Designing a nanobody against ribosomal protein bS16c

The target is bS16c, a protein of the small ribosomal subunit in the chloroplast of the diatom Thalassiosira pseudonana. The site combines helices and loops in its C-terminal half with the very start of the chain.

Target sequence: MLKLRLKRNGRKRQPAYRLVIMESTTRRNGRPVDEVGYYNPITKESYFNKEKIVKWLSYGVQPTETVFQLLKKSNLIEI

Starting nanobody: QWQLVESGGGLVQAGGSLRLSCTASGFTASNYNNGWYRQTAGNEREWVAFILRTGGTLYADSVKGRFTISRDNAKNTVYLQMNSLKPEDTAVYYCATFTSTEDEPESYWGQGTPVTVSS

Modelled complex:
């Protein structure tokens, strides 16, 4: 089952996350199917490719709770 | 058998409001992502809004602030409240439900409800 997930992009000293489409059962070293954005928790910089995200949502993909909260904080998702 | 039926379309003057409804049968709409799309003659369907399984909503930039998607789980119905309508909102509006399978995505669509916004 594919999910919209955060995946760590770098080493411990410089944590950055990519927003990716990947299997929910894949362990941390699995390959993503697609990349749709990034988030840097230190600088608070983020990018979300809305066109790609909407496309994957139209394939029935669900965000993880962490991604849902991130997209809500960025005003991409509203309550 | 899974069905989606839209209603609520019609003719409305610019600045007016309409509420579209999409009633699902054969499945529970809140288990999936639901969305509204619209289509004008000669063009591809354009995404308008989503409501996710979690209840979160997303909107196309062209409608944000004017349209509101919502879901009434007791009635198994998804709504699109359209306010401050403009002539460029004229289209056939479709509701859709999107599932994810192990092998392929599946999508289910209604027949469409036409909306005409006159100036």
């Amino acid at each position: 089952m594919l999910k919209l997930r955060l995946k760590r992009n770098g080493r411990k000293r410089q944590p950055a996350y990519r927003l990716v489409i990947m299997e929910s059962t894949t362990r941390r070293n699995g390959r993503p199917v697609d990349e749709v954005g990034y988030y840097n928790p230190i600088t608070k910089e983020s990018y979300f490719n809305k066109e790609k995200i909407v496309k994957w949502l139209s394939y029935g993909v669900q965000p993880t709770e962490t991604v849902f909260q991130l997209l809500k904080k960025s005003n991409l998702i509203e309550i | 058998q899974w069905q989606l039926v839209e209603s609520g379309g019609g003719l409305v003057q610019a600045g007016g409001s309409l509420r579209l409804s999409c009633t699902a049968s054969g499945f529970t709409a809140s288990n999936y992502n639901n969305g509204w799309y619209r289509q004008t003659a000669g063009n591809e369907r354009e995404w308008v809004a989503f409501i996710l399984r979690t209840g979160g909503t997303l909107y196309a930039d062209s409608v944000k602030g004017r349209f509101t998607i919502s879901r009434d789980n007791a009635k198994n119905t998804v709504y699109l409240q359209m306010n401050s309508l403009k002539p460029e909102d004229t289209a056939v509006y479709y509701c859709a439900t999107f599932t994810s399978t192990e092998d392929e995505p599946e999508s289910y669509w209604g027949q469409g409800t036409p909306v005409t916004v006159s100036s």

Residues are numbered sequentially along each chain, with no antibody numbering scheme. Every complex here is a computed model, and every outcome is a prediction drawn from such models rather than a measurement.

At the start, the binder's Trp47, Phe50, Leu52 and Leu58 cover a largely hydrophobic patch around target Val54 and Leu57. Its CDR2 loop runs alongside target Glu78, while CDR3 rests near target Ser58, Tyr59 and Gly60. Each design is made from, and compared with, the best one so far, called the template.

Problem 1. What does S100D in CDR3 do? Solution. The design scores level with the template, which stays. Ser100 rests against target Gly60. Aspartate keeps that contact and adds a hydrogen bond to the backbone of target Leu2, perhaps gaining only as much as it costs to strip water from a charged group.

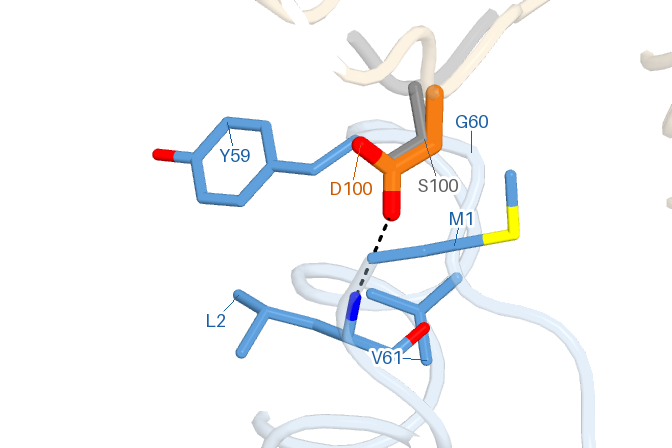
S100D is shown near target Leu2 and Gly60, with the old side chain gray, the new one orange and target residues blue. Here and below, any dashes link polar atoms that lie close in one sampled model; the text follows the consensus of the predictions, so the two can differ.

Problem 2. How do T54I in CDR2 and F98S in CDR3 fare together? Solution. They score about even with the template and are dropped. Ile54 adds target Pro63 to threonine's contact with Phe68. Ser98 trades phenylalanine's packing on target Ser58 for a hydrogen bond to its backbone and contact with target Tyr59. Elsewhere, binder Lys64 loses its bonds to target Asn75 and Glu78 and nears the like charge of Lys50, so gains and losses may cancel.

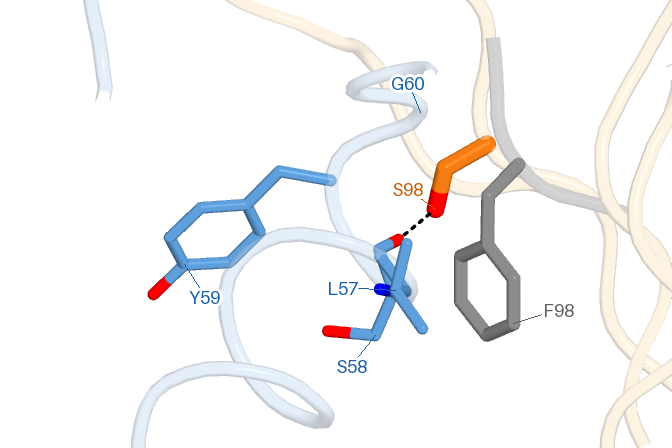
F98S is shown beside target Ser58 and Tyr59.

Problem 3. What follows from N33Y in CDR1? Solution. This design scores far below the template and is discarded. Asn33 hydrogen-bonds to target Gln62 and to the backbones of Leu57 and Val61. With tyrosine, the binder cannot be placed reliably. A bulky ring probably cannot fit where the compact amide meets its partners.

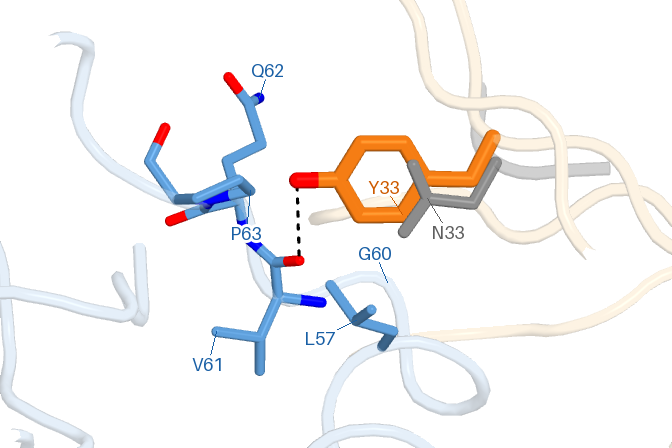
N33Y is shown with target Leu57, Val61 and Gln62.

Problem 4. Where does T57F in CDR2 land? Solution. It scores below the template, which is retained. Thr57 pairs backbone to backbone with target Glu78 and also bonds to that backbone through its hydroxyl. Phenylalanine keeps the pairing and lies against Glu78 and Ile79, but has no hydroxyl. Binder Thr54 and Pro105 also lose touch with target Phe68 and Tyr59, suggesting that the ring disturbs the wider fit.

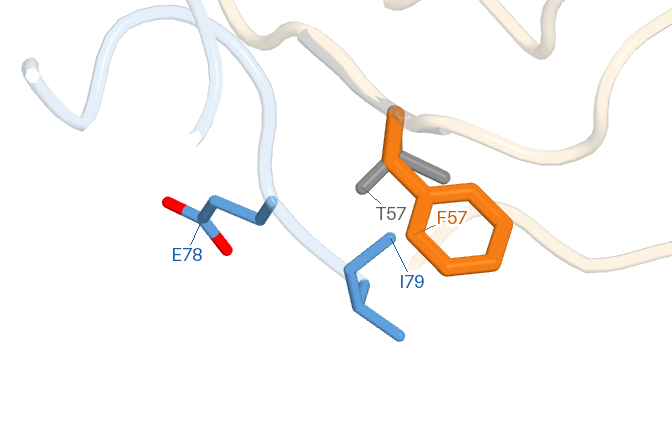
T57F is shown next to target Glu78 and Ile79.

Problem 5. What if T99V accompanies S100D in CDR3? Solution. The pair scores above the template and replaces it. Asp100 again keeps the contact with target Gly60 and adds the bond to Leu2. Since S100D alone makes no difference, the gain points to valine, at least alongside aspartate. Like threonine, it only grazes target Tyr59 and Gly60, so contacts do not explain the result; it may steady the loop.

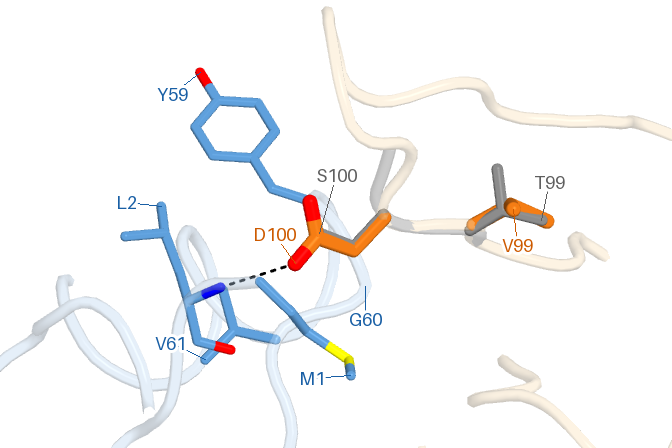
T99V and S100D are shown near target Leu2, Tyr59 and Gly60.

Problem 6. What does T54I do as a single mutation? Solution. It scores on a par with the template, and Thr54 stays. Both side chains touch target Phe68. Isoleucine also reaches Glu65, while binder Lys64 loses its bond to the backbone of target Asn75. Extra hydrophobic bulk seems to bring little here.

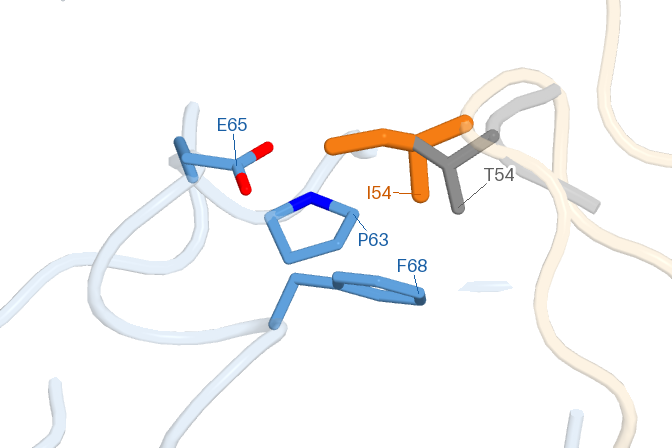
T54I is shown among target Pro63, Glu65 and Phe68.

Problem 7. How does T57K compare? Solution. Scoring above the template, it becomes the new one. Lysine gives up threonine's hydroxyl bond to target Glu78, preserves the backbone pairing and lies against Ile79. Its flexible chain may suit that neighbor, and its positive charge may suit the acidic end of the target, although no salt bridge from it appears.

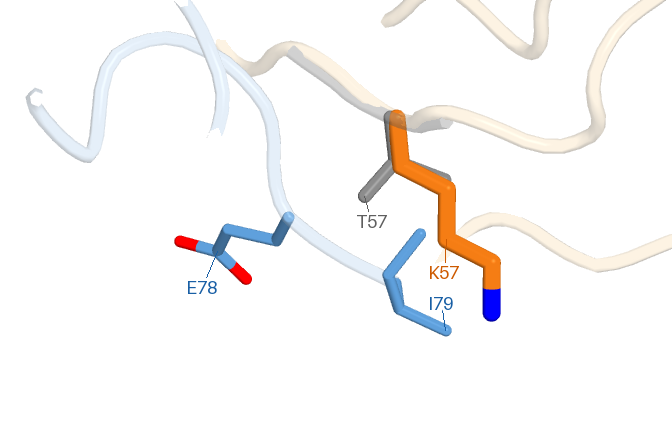
T57K is shown alongside target Glu78 and Ile79.

Problem 8. What happens with V99S? Solution. The design scores below the template, so Val99 remains. Neither residue does more than brush target Tyr59 and Gly60, but the loop's contacts change. Binder Asp100 loses its bond to target Leu2, while binder Asp103 bonds to target Met1 and Arg27 and approaches the like-charged Glu23. Position 99 plausibly acts through loop shape, with valine serving better than either polar residue.

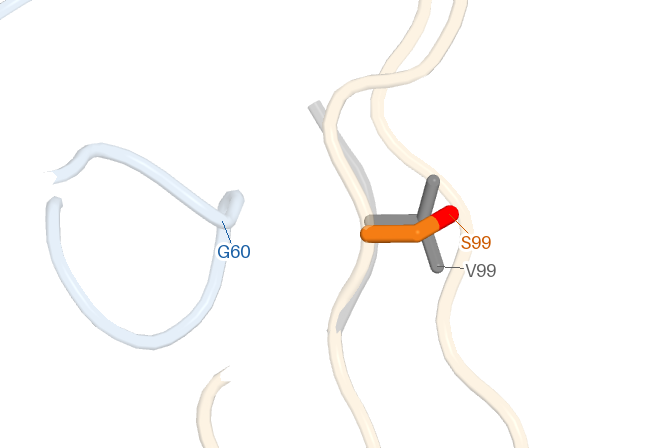
V99S is shown near target Gly60.

Problem 9. What is the effect of D100Y? Solution. It scores much the same as the template and is set aside. Tyrosine forfeits the hydrogen bond to target Leu2 but packs against Leu2, Tyr59 and Gly60, while binder Arg53 leaves target Gln62. The broader packing may make up for the missing bond.

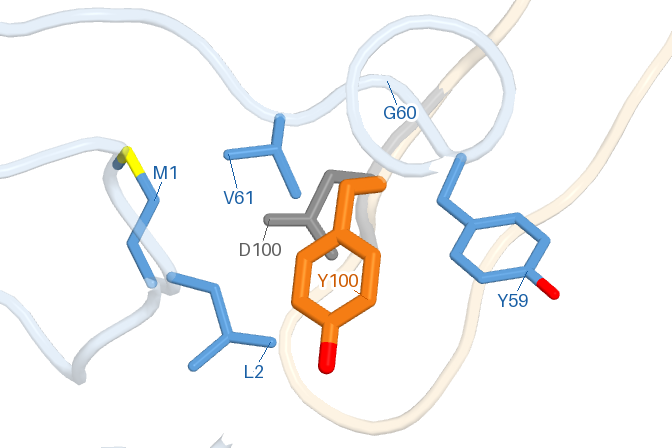
D100Y is shown with target Leu2, Tyr59 and Gly60.

Problem 10. What comes of F98H? Solution. It scores slightly above the template and is carried forward. Histidine packs against target Ser58 as phenylalanine does and adds a hydrogen bond to its backbone, though binder Arg53 loses contact with target Gln62. A ring that both packs and bonds may explain the small gain.

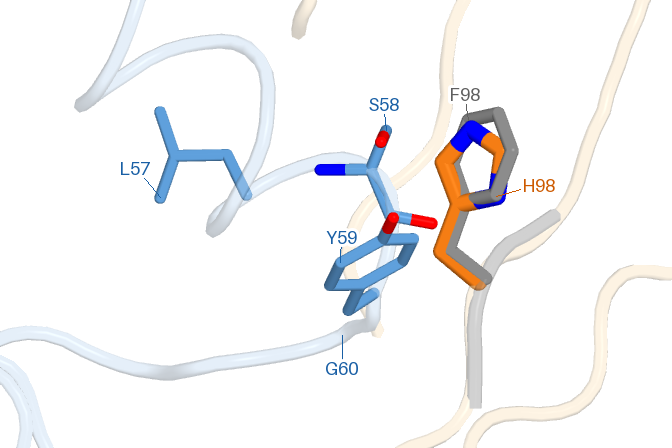
F98H is shown beside target Ser58 and Tyr59.

Problem 11. How does L52I in CDR2 turn out? Solution. The design scores level with the template, and Leu52 stays. Either isomer sits against target Leu57 and Pro63, so this hydrophobic spot appears to accept both shapes. Elsewhere, binder Asn33 gains contact with target Gly60, and binder Leu58 loses target Leu76.

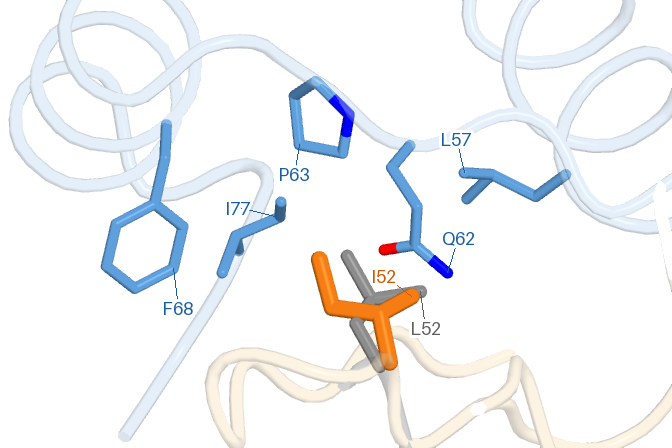
L52I is shown among target Leu57, Pro63 and Phe68.

Problem 12. What do Y59R in CDR2 and H98L do together? Solution. They score far below the template and are rejected. Binder Arg59 keeps tyrosine's backbone bond to target Lys50 and replaces packing on Glu78 with a salt bridge, but binder Lys64 loses its own bridge to Glu78. Leu98 still touches target Ser58 without the hydrogen bond, and binder Asp100 gains a backbone pairing with target Tyr59. The new bridge may merely displace the old, but neither mutation can be blamed alone.

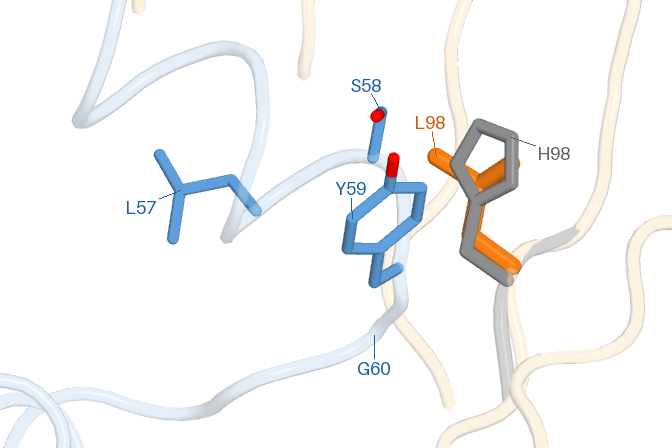
H98L is shown next to target Ser58 and Tyr59.

Problem 13. Where do T54S and K57T leave the design? Solution. It scores about even with the template, which stands. Ser54 keeps threonine's contact with target Phe68, and Thr57 exchanges packing on Ile79 for the hydroxyl bond to Glu78. Given design 7, undoing lysine might be expected to cost something. Serine may compensate, or lysine's advantage may depend on its surroundings.

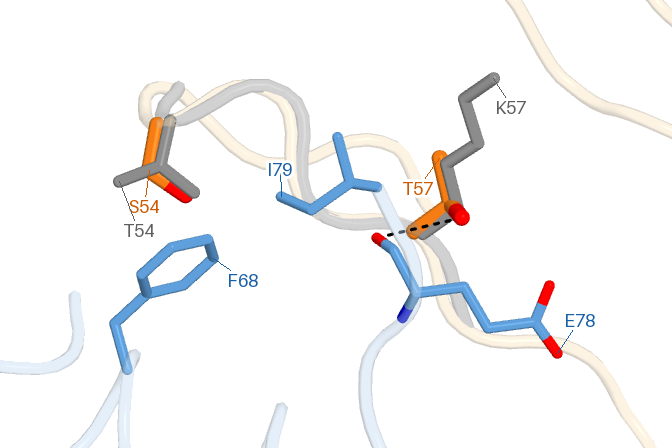
T54S and K57T are shown with target Phe68, Glu78 and Ile79.

Problem 14. What about D100H? Solution. It scores neither clearly above nor below the template, and Asp100 remains. Like tyrosine, histidine swaps the bond to target Leu2 for packing across Leu2, Tyr59 and Gly60. This edge of the site seems to accept either kind of contact.

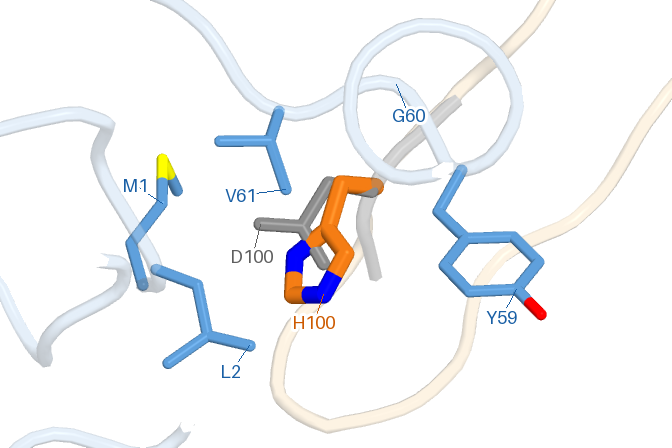
D100H is shown near target Leu2, Tyr59 and Gly60.

Problem 15. What results from G55N in CDR2? Solution. The design scores on a par with the template and is not kept. Glycine hardly reaches target Glu78, and asparagine only skims Glu78 and Ile79, probably too lightly to matter. A new bond from binder Glu102 to the backbone of target Met1 brings no evident benefit.

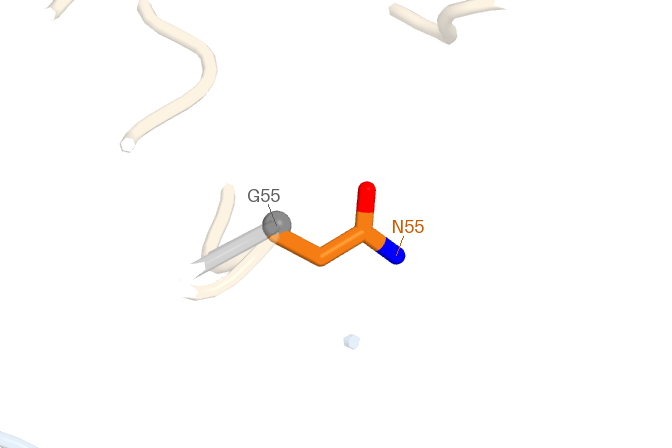
G55N is shown with no target residue close enough to draw.

Problem 16. How does K57Y fare? Solution. It scores below the template, so Lys57 stays. Tyrosine retains the backbone pairing with target Glu78 and the contact with Ile79, and adds packing on Glu78. Binder Leu52, however, shifts from target Pro63 to Phe68 and Ile77. As in design 4, a ring here seems to unsettle neighboring contacts.

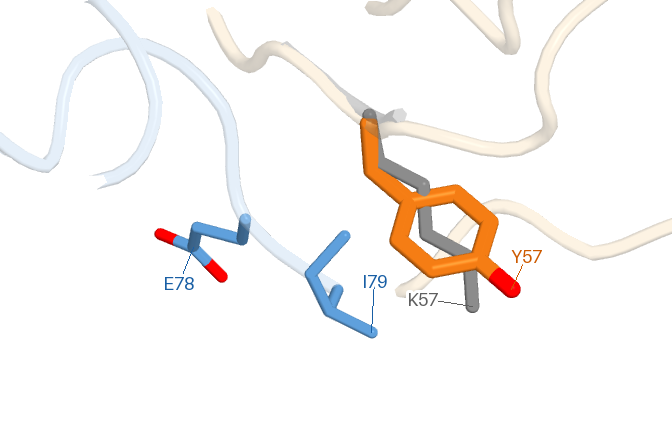
K57Y is shown beside target Glu78 and Ile79.

Problem 17. What if K57G and H98Q are combined? Solution. The design scores far below the template and is dropped. Lys57 and His98 engage target Glu78, Ile79 and Ser58, but the new complex is too uncertain for its contacts to be read. Glycine may loosen CDR2 and glutamine may lack the ring's fit; their effects cannot be separated.

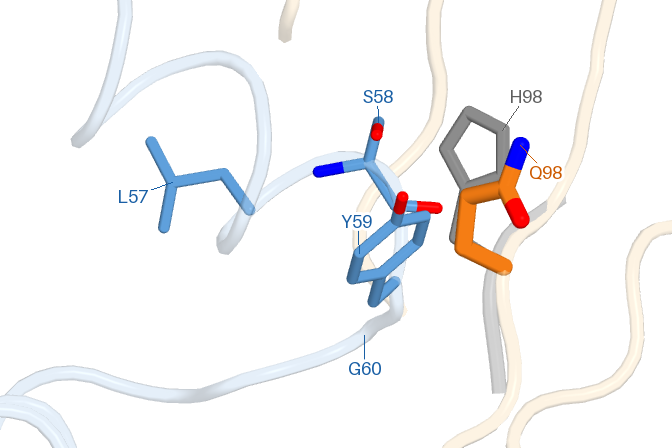
H98Q is shown with target Ser58 and Tyr59.

The best overall is design 10, carrying T57K, F98H, T99V and S100D. It scores far above the starting nanobody, and its interface is predicted with confidence.

Final nanobody: QWQLVESGGGLVQAGGSLRLSCTASGFTASNYNNGWYRQTAGNEREWVAFILRTGGKLYADSVKGRFTISRDNAKNTVYLQMNSLKPEDTAVYYCATHVDTEDEPESYWGQGTPVTVSS

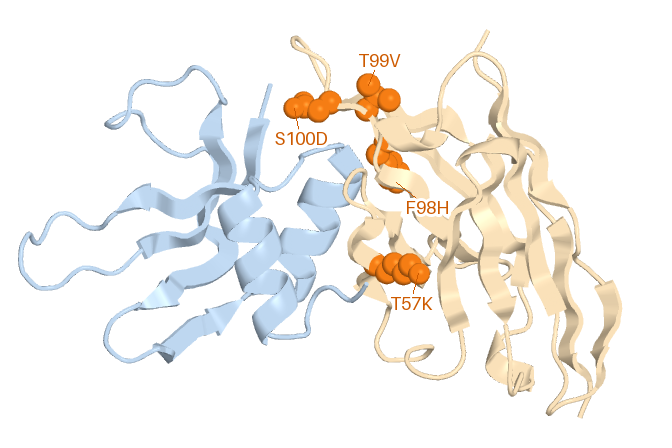
The whole final complex is shown with the target pale blue, the binder pale orange and the mutated side chains as orange spheres.

What, then, does this target want? The predictions favor a hydrophobic core of binder Trp47, Phe50, Leu52 and Leu58 over target Val54, Leu57, Pro63 and Ile77, with the compact Asn33 bonding to the adjacent backbone. Binder Asp61 and Lys64 supply opposite charges for target Lys50 and Glu78, and binder Tyr59 touches both.

On the binder, the predictions also favor a backbone pairing from position 57 to target Glu78, with lysine preferred and threonine workable. Valine suits position 99 despite scant contact, and histidine at 98 has a slight edge. Position 100 accepts small, acidic or aromatic residues, and 52, 54 and 55 tolerate the changes tried. The models argue against tyrosine at 33, aromatic rings at 57, serine at 99, and the combinations Y59R with H98L and K57G with H98Q.